Researcher: The binder covers a patch of strands, loops and helix on a RING-type domain-containing protein from the tick Haemaphysalis longicornis.

The target sequence is: MASAGTQYTVFGFDSRIDWKPTVFVDGLPRNRVCSACSMVSSAIALLPCNHLLCNKCYESRGDGECSRCPLDQDIWKPEDVAWSTFTKDNLLGRKVSGMCSALSPRENLMRCN

The starting 75-residue minibinder is: NLKNRRMMLRLVRRSIRRNRVSSKDSRIIIREMRKIIRKEVAMVPKGDKKALSKASRRVLQKSTMLQMKLWEKNN

A model of the two together, with the target as the first chain:
Amino acid sequence: MASAGTQYTVFGFDSRIDWKPTVFVDGLPRNRVCSACSMVSSAIALLPCNHLLCNKCYESRGDGECSRCPLDQDIWKPEDVAWSTFTKDNLLGRKVSGMCSALSPRENLMRCN
Amino acid sequence: NLKNRRMMLRLVRRSIRRNRVSSKDSRIIIREMRKIIRKEVAMVPKGDKKALSKASRRVLQKSTMLQMKLWEKNN
């Protein structure tokens, strides 16, 4: 738990932090991490089978009336999906490690320390 | 009704443990989820296993959403 932190790639927040593997010292809540790709997006879908999909993985679900969870093959309808948003302000309040020395002052601002 | 309420509360507690929810947030979630579970179980027709399963899934979804909301509020 208190080891080196956990590395995640995030997207849908800000061009300065999106798509950059980032070590979060205290990790991020497990209920914000996509069950399929392990990335963290601002929009996340909570499926009836209780798996989580980021919006990219959700859009890959197929285009029928019913959709299938890529993890356990559970069948559900889009109206049964619960959506949640992980805000940029909340993400920027997380403690991170690993810095680009050339962008240190701006990265400190983006890390909200 | 009591057996079904207890079963759903066990599912919620398991979810709380898996997501490593703080003790403070766990107490809040359990208090709110007891209210939600009571309403969900009351609406399940007697002997309708399909409706009970659907209610259980809604309870779990609402519990997870509340866990997310409390985490955002506290951070």

Modeller: Every structure and change in binding here is computed, not measured in the lab.

Researcher: What happens to binding when the binder carries E72L, in helix 3?

Modeller: Predicted binding deteriorates sharply. E72 forms a salt bridge with target R32, which leucine cannot do. That may explain why the variant has no reliable placement.

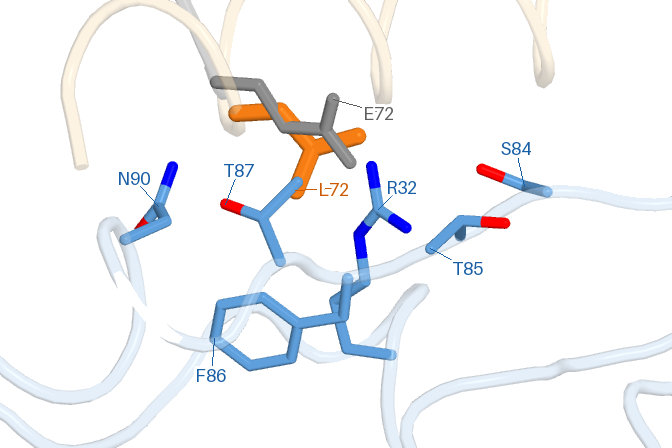
E72L overlaid on the earlier pose, with the old side chain gray, the new one orange, and target residues including R32 and N90 blue. Only one of the repeated predictions is pictured each time, with dashes for its possible hydrogen bonds; a bond that most other predictions lack is treated as absent in the text.

Researcher: Is N19Y, in helix 1, expected to keep, gain or lose binding?

Modeller: It is expected to gain. Asparagine only grazes target R30 and N31, whereas tyrosine rests against both, probably because its broad ring covers more of this loop. N19Y is carried forward.

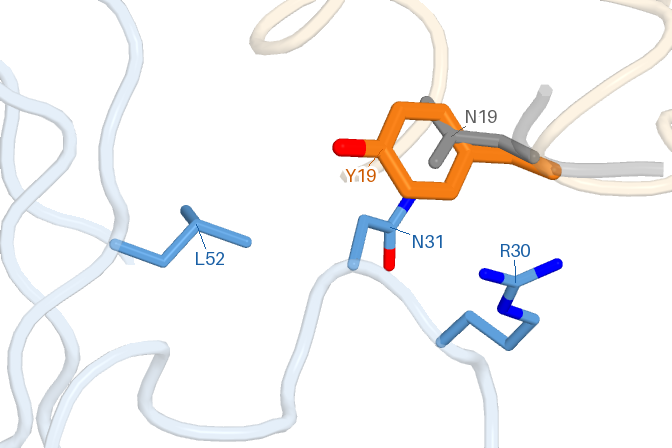
N19Y with target R30, N31 and L52.

Researcher: True or false: R57V, in helix 3, would cost some binding.

Modeller: False; the predicted gain is large. Arginine's salt bridge to target D74 and hydrogen bonds to P48 and N50 give way to valine packing against P48. A small nonpolar group seems to suit that proline. Binder Y19 also reaches target L52, and R57V joins the best design so far.

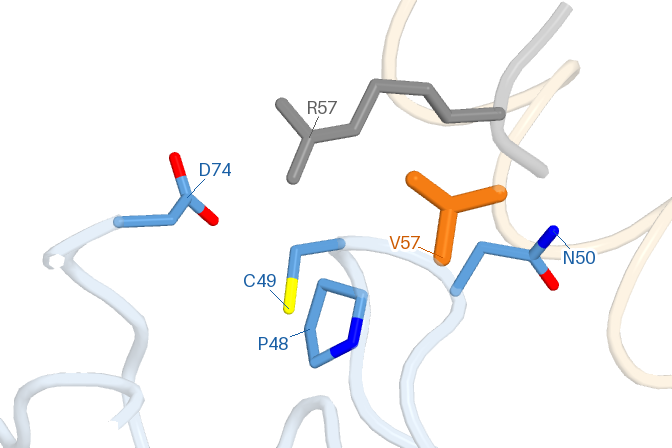
R57V with target P48, C49, N50 and D74.

Researcher: What consequence do Y19I, R20Y and Q61F have together?

Modeller: Modelled binding becomes much weaker. Isoleucine keeps only target N31 of tyrosine's three partners, and binder loop residue 20 leaves target R30. In helix 3, phenylalanine lies against target L46, L47 and P48 but sacrifices Q61's hydrogen bonds to the target backbone. Any of these losses could contribute.

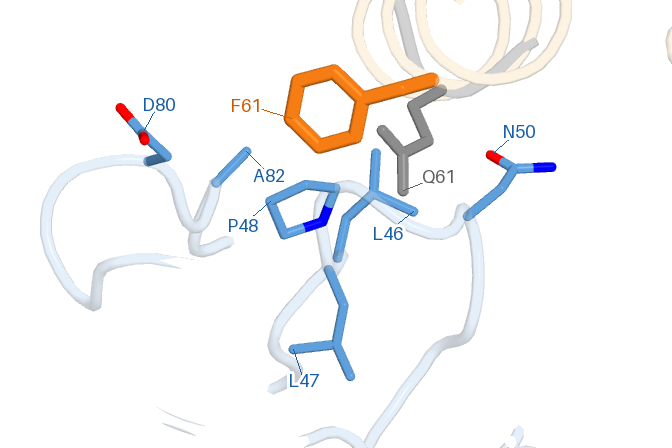
Q61F near target L46, P48 and D80, with the old binder overlaid on the new pose.

Researcher: Does Q67H, in helix 3, push affinity up or down?

Modeller: Down, in the prediction. Glutamine only brushes target N31, while histidine packs against it and adds a hydrogen bond, so the contacts don't explain the decline.

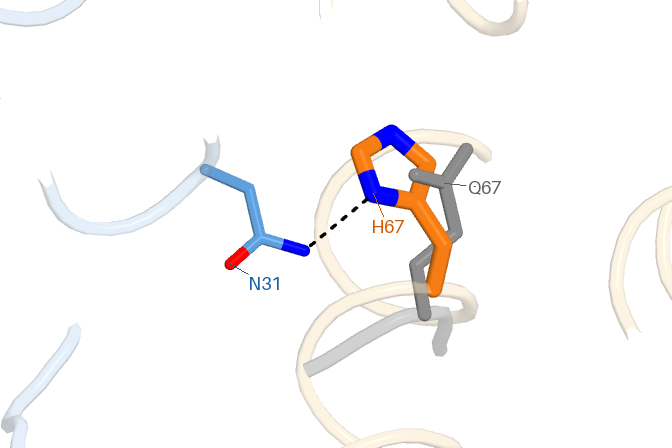
Q67H with target N31.

Researcher: What happens with T64I, also in helix 3?

Modeller: Predicted binding stays level. Both side chains touch target L46, and the extra hydrophobic bulk apparently adds little. Threonine stays.

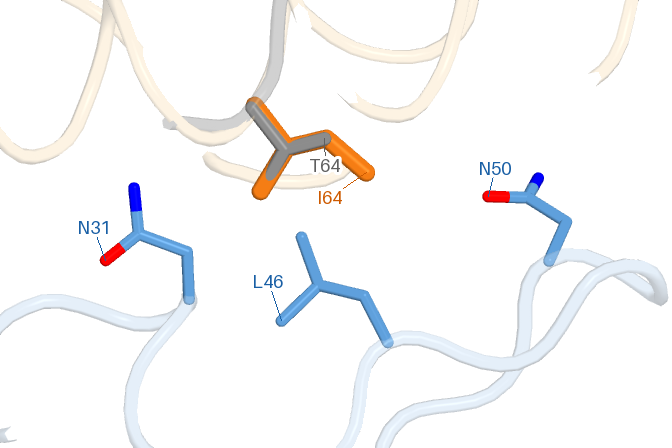
T64I with target N31, L46 and N50.

Researcher: Should E72Y keep, gain or lose binding?

Modeller: It is expected to keep it. Tyrosine replaces the salt bridge with hydrogen bonds to target R32 and the T85 backbone, and lies against R32, F86 and N90. These plausibly compensate for the lost charge, but the substitution is not adopted.

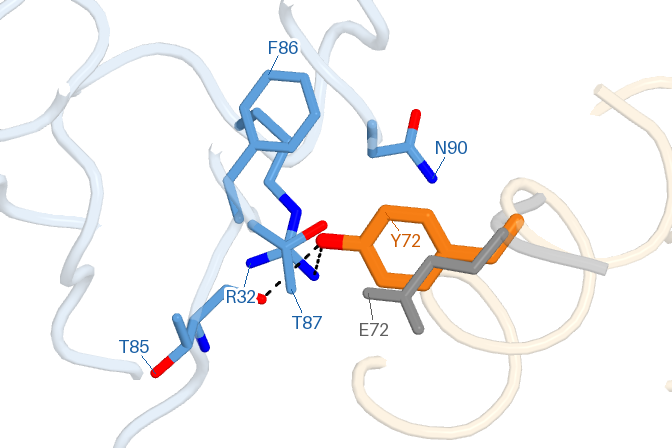
E72Y with target R32, T85, F86 and N90.

Researcher: True or false: Q67Y would cost some binding.

Modeller: True, the predicted loss is large. Tyrosine settles against target N31, but binder V57 leaves target P48, and binder Q61 shifts a hydrogen bond from target L46 to L47. The bulky ring may nudge helix 3 out of place.

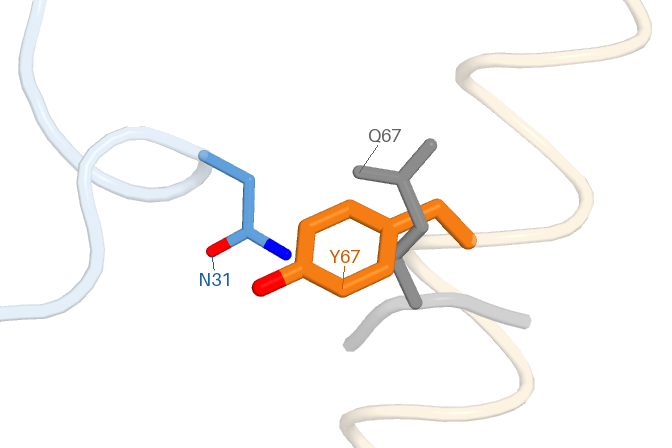
Q67Y with target N31.

Researcher: What follows from combining Q61M, Q67L and N75S?

Modeller: Computed binding becomes much weaker, with no dependable pose. Before, binder Q67 skims target N31 and binder N75 bonds to target R94. Methionine cannot reproduce Q61's hydrogen bonds to the backbone of target L46 and D80, a possible cause that this trial doesn't isolate.

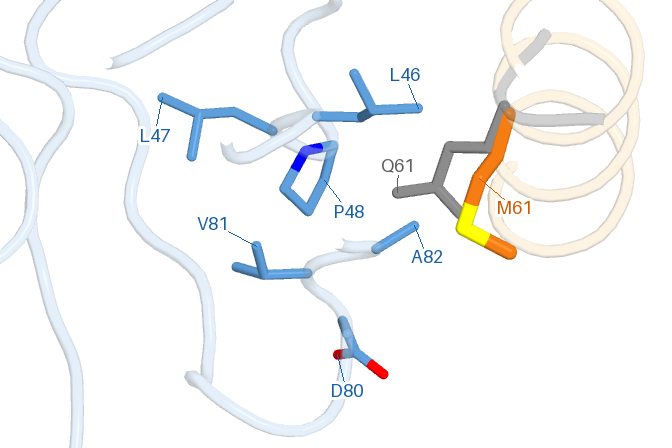
Q61M overlaid on the earlier pose, near target L46, D80 and A82.

Researcher: Does Q67N move affinity up or down?

Modeller: Neither direction, the prediction suggests. The shorter amide turns a glancing contact with target N31 into a hydrogen bond, without evident benefit. Glutamine stays.

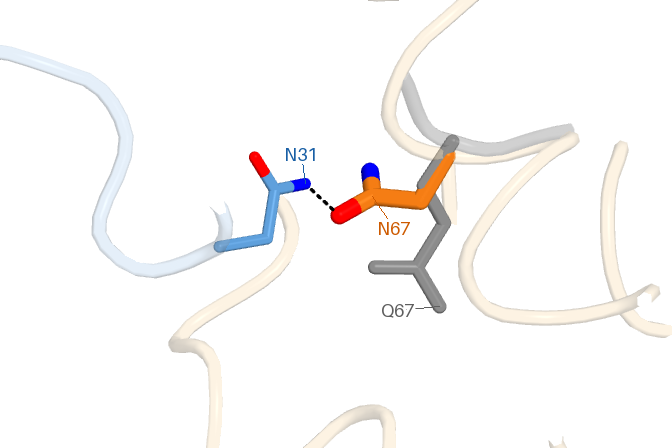
Q67N with target N31.

Researcher: What happens when the binder carries Y19Q?

Modeller: Predicted binding deteriorates greatly. Tyrosine covers target R30, N31 and L52, while glutamine scarcely reaches the first two. Like the original asparagine, it probably offers too little packing surface.

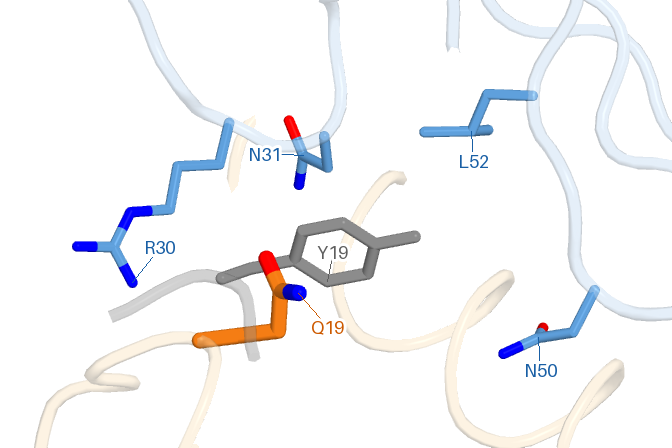
Y19Q with target R30, N31 and L52.

Researcher: Would N75G, at the binder's C-terminus, keep, gain or lose binding?

Modeller: It is expected to lose binding. A backbone hydrogen bond with target R94 fades to a faint contact, perhaps because glycine makes the chain end more flexible.

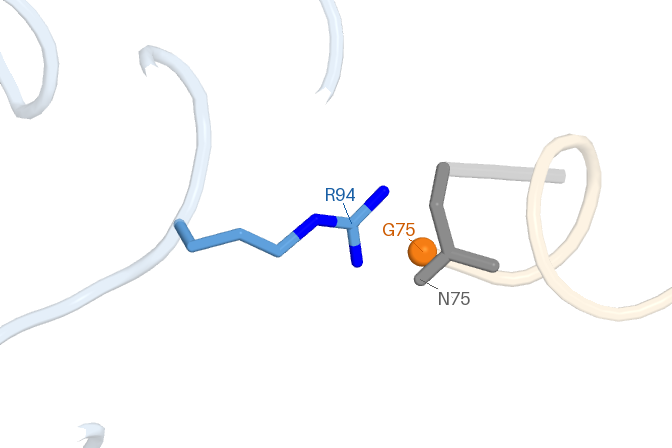
N75G with target R94.

Researcher: True or false: I16M, L60I and Q67H together would cost some binding.

Modeller: False; a gain is predicted, and all three enter the best design so far. Residue 16, in helix 1, has no lasting target contact either way. Residue 60, in helix 3, still touches target N50, and H67 hydrogen-bonds to target N31. Binder S15 and Y19 gain hydrogen bonds to target N50. Since Q67H alone does worse, its companions presumably matter, though their shares are unknown.

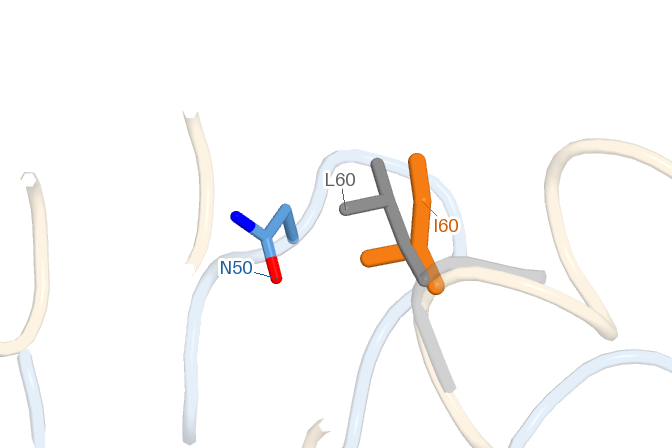
L60I with target N50.

Researcher: What consequence does M65I, in helix 3, have?

Modeller: Essentially none for modelled binding. Branched isoleucine meets target L46 just as flexible methionine does, so methionine stays.

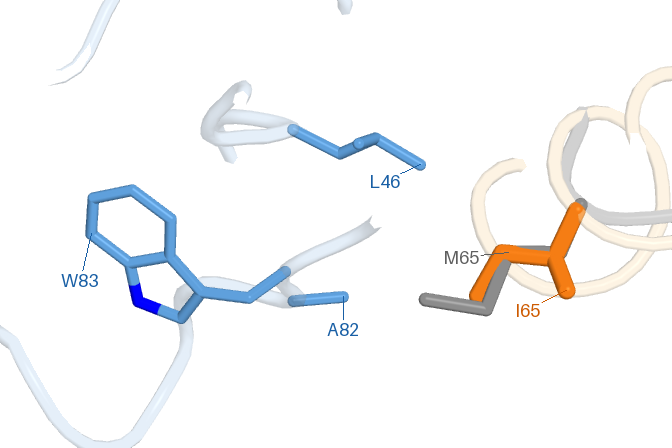
M65I with target L46, A82 and W83.

Researcher: Do Q61G, T64K and H67F push affinity up or down?

Modeller: Far down, as predicted by the modelling, and no reliable pose emerges. Glycine removes the side chain bonding to target L46 and D80, lysine brings charge to a position facing target N31 and L46, and phenylalanine cannot hydrogen-bond to N31. Their effects can't be separated.

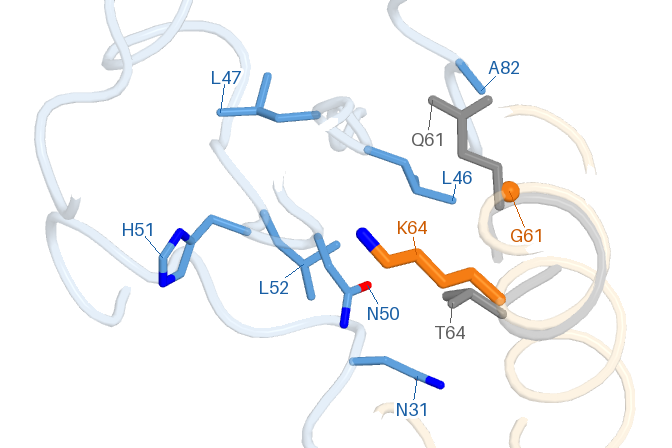
Q61G and T64K overlaid on the earlier pose, near target N31, L46 and A82.

Researcher: What happens to binding with E72K?

Modeller: Predicted binding deteriorates severely, leaving the placement uncertain. Glutamate pairs with target R32 and touches N90, whereas positively charged lysine would probably repel that arginine.

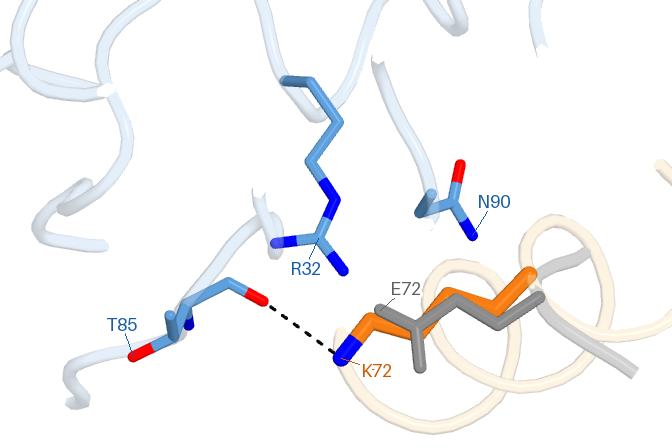
E72K overlaid on the earlier pose, near target R32, T85 and N90.

Researcher: Should a variant with R18K, Y19Q and E72D keep, gain or lose binding?

Modeller: It is expected to lose a great deal. In helix 1, lysine drops R18's hydrogen bond to the backbone of target N50, and glutamine gives up tyrosine's packing. Aspartate retains the salt bridge to target R32 but not the N90 contact. Y19Q is a likely contributor, given its effect alone.

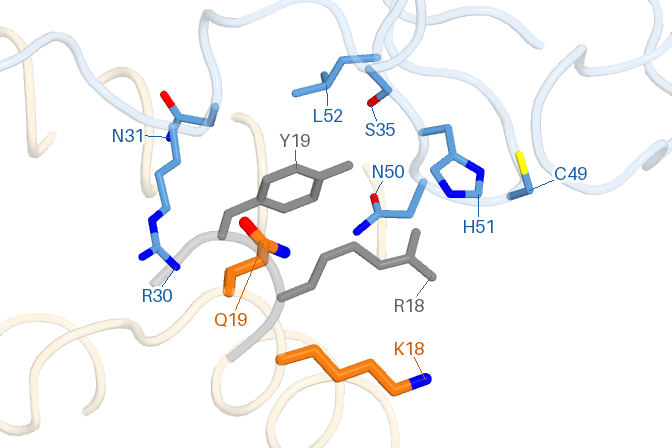
Y19Q and R18K with target R30, N31, N50 and L52.

Researcher: True or false: M16I, Y19N and I60L would cost some binding.

Modeller: True, the computed loss is large, and there is no trustworthy pose. All three restore starting residues. Losing the ring that covers target R30, N31 and L52 probably hurts, though the other reversions may too.

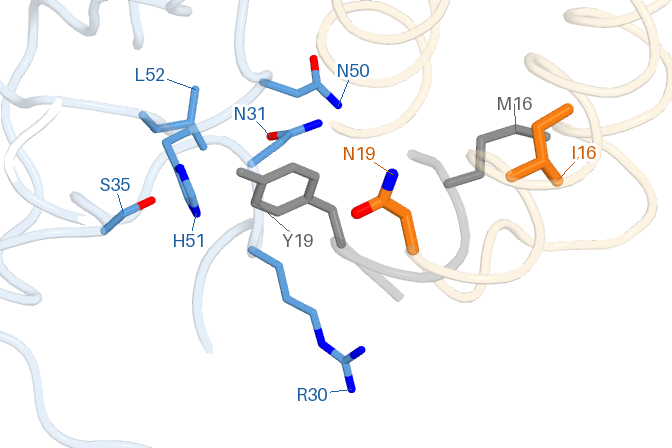
Y19N and M16I with target R30, N31, N50 and L52.

Researcher: What consequence does M65L have?

Modeller: Predicted binding is about unchanged. Leucine preserves methionine's nonpolar contact with target L46, although binder E72 slips away from target N90. The substitution is not kept.

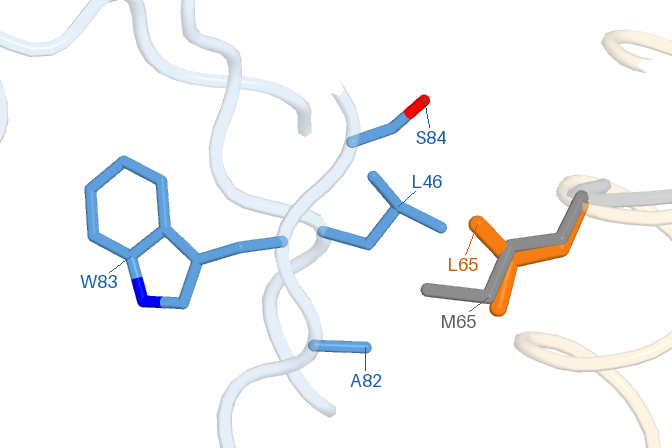
M65L with target L46, A82 and S84.

Researcher: Which design is best overall?

Modeller: The one carrying I16M, N19Y, R57V, L60I and Q67H. It has a confidently modelled interface and is predicted to bind far better than the start.

Its sequence is: NLKNRRMMLRLVRRSMRRYRVSSKDSRIIIREMRKIIRKEVAMVPKGDKKALSKASVRVIQKSTMLHMKLWEKNN

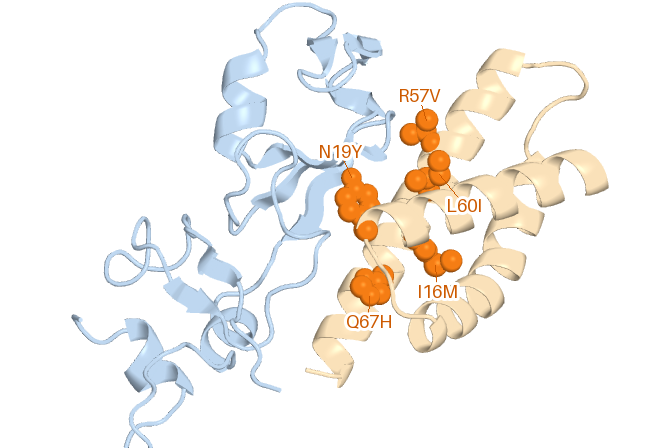
The final complex, with the target pale blue, the binder pale orange, and side chains that differ from the start as orange spheres.

Researcher: What does this target want from a binder?

Modeller: The predictions favor tyrosine at binder position 19, covering target R30, N31 and L52, and compact, nonpolar valine at 57 against target P48. Position 72 appears to need a partner for target R32, either glutamate or hydrogen-bonding tyrosine. Binder Q61 seems worth keeping for its bonds to the target backbone, although it is only ever replaced alongside other residues.

Beside target L46, binder position 64 accepts threonine or isoleucine, and 65 accepts methionine, isoleucine or leucine. Binder M16, I60 and H67 are supported only as a set. Binder M68 and W71 supply packing around target R32 and F86, respectively, but are never varied.

The predictions argue against amide side chains at binder position 19, leucine or lysine at 72, tyrosine at 67 and glycine at 75.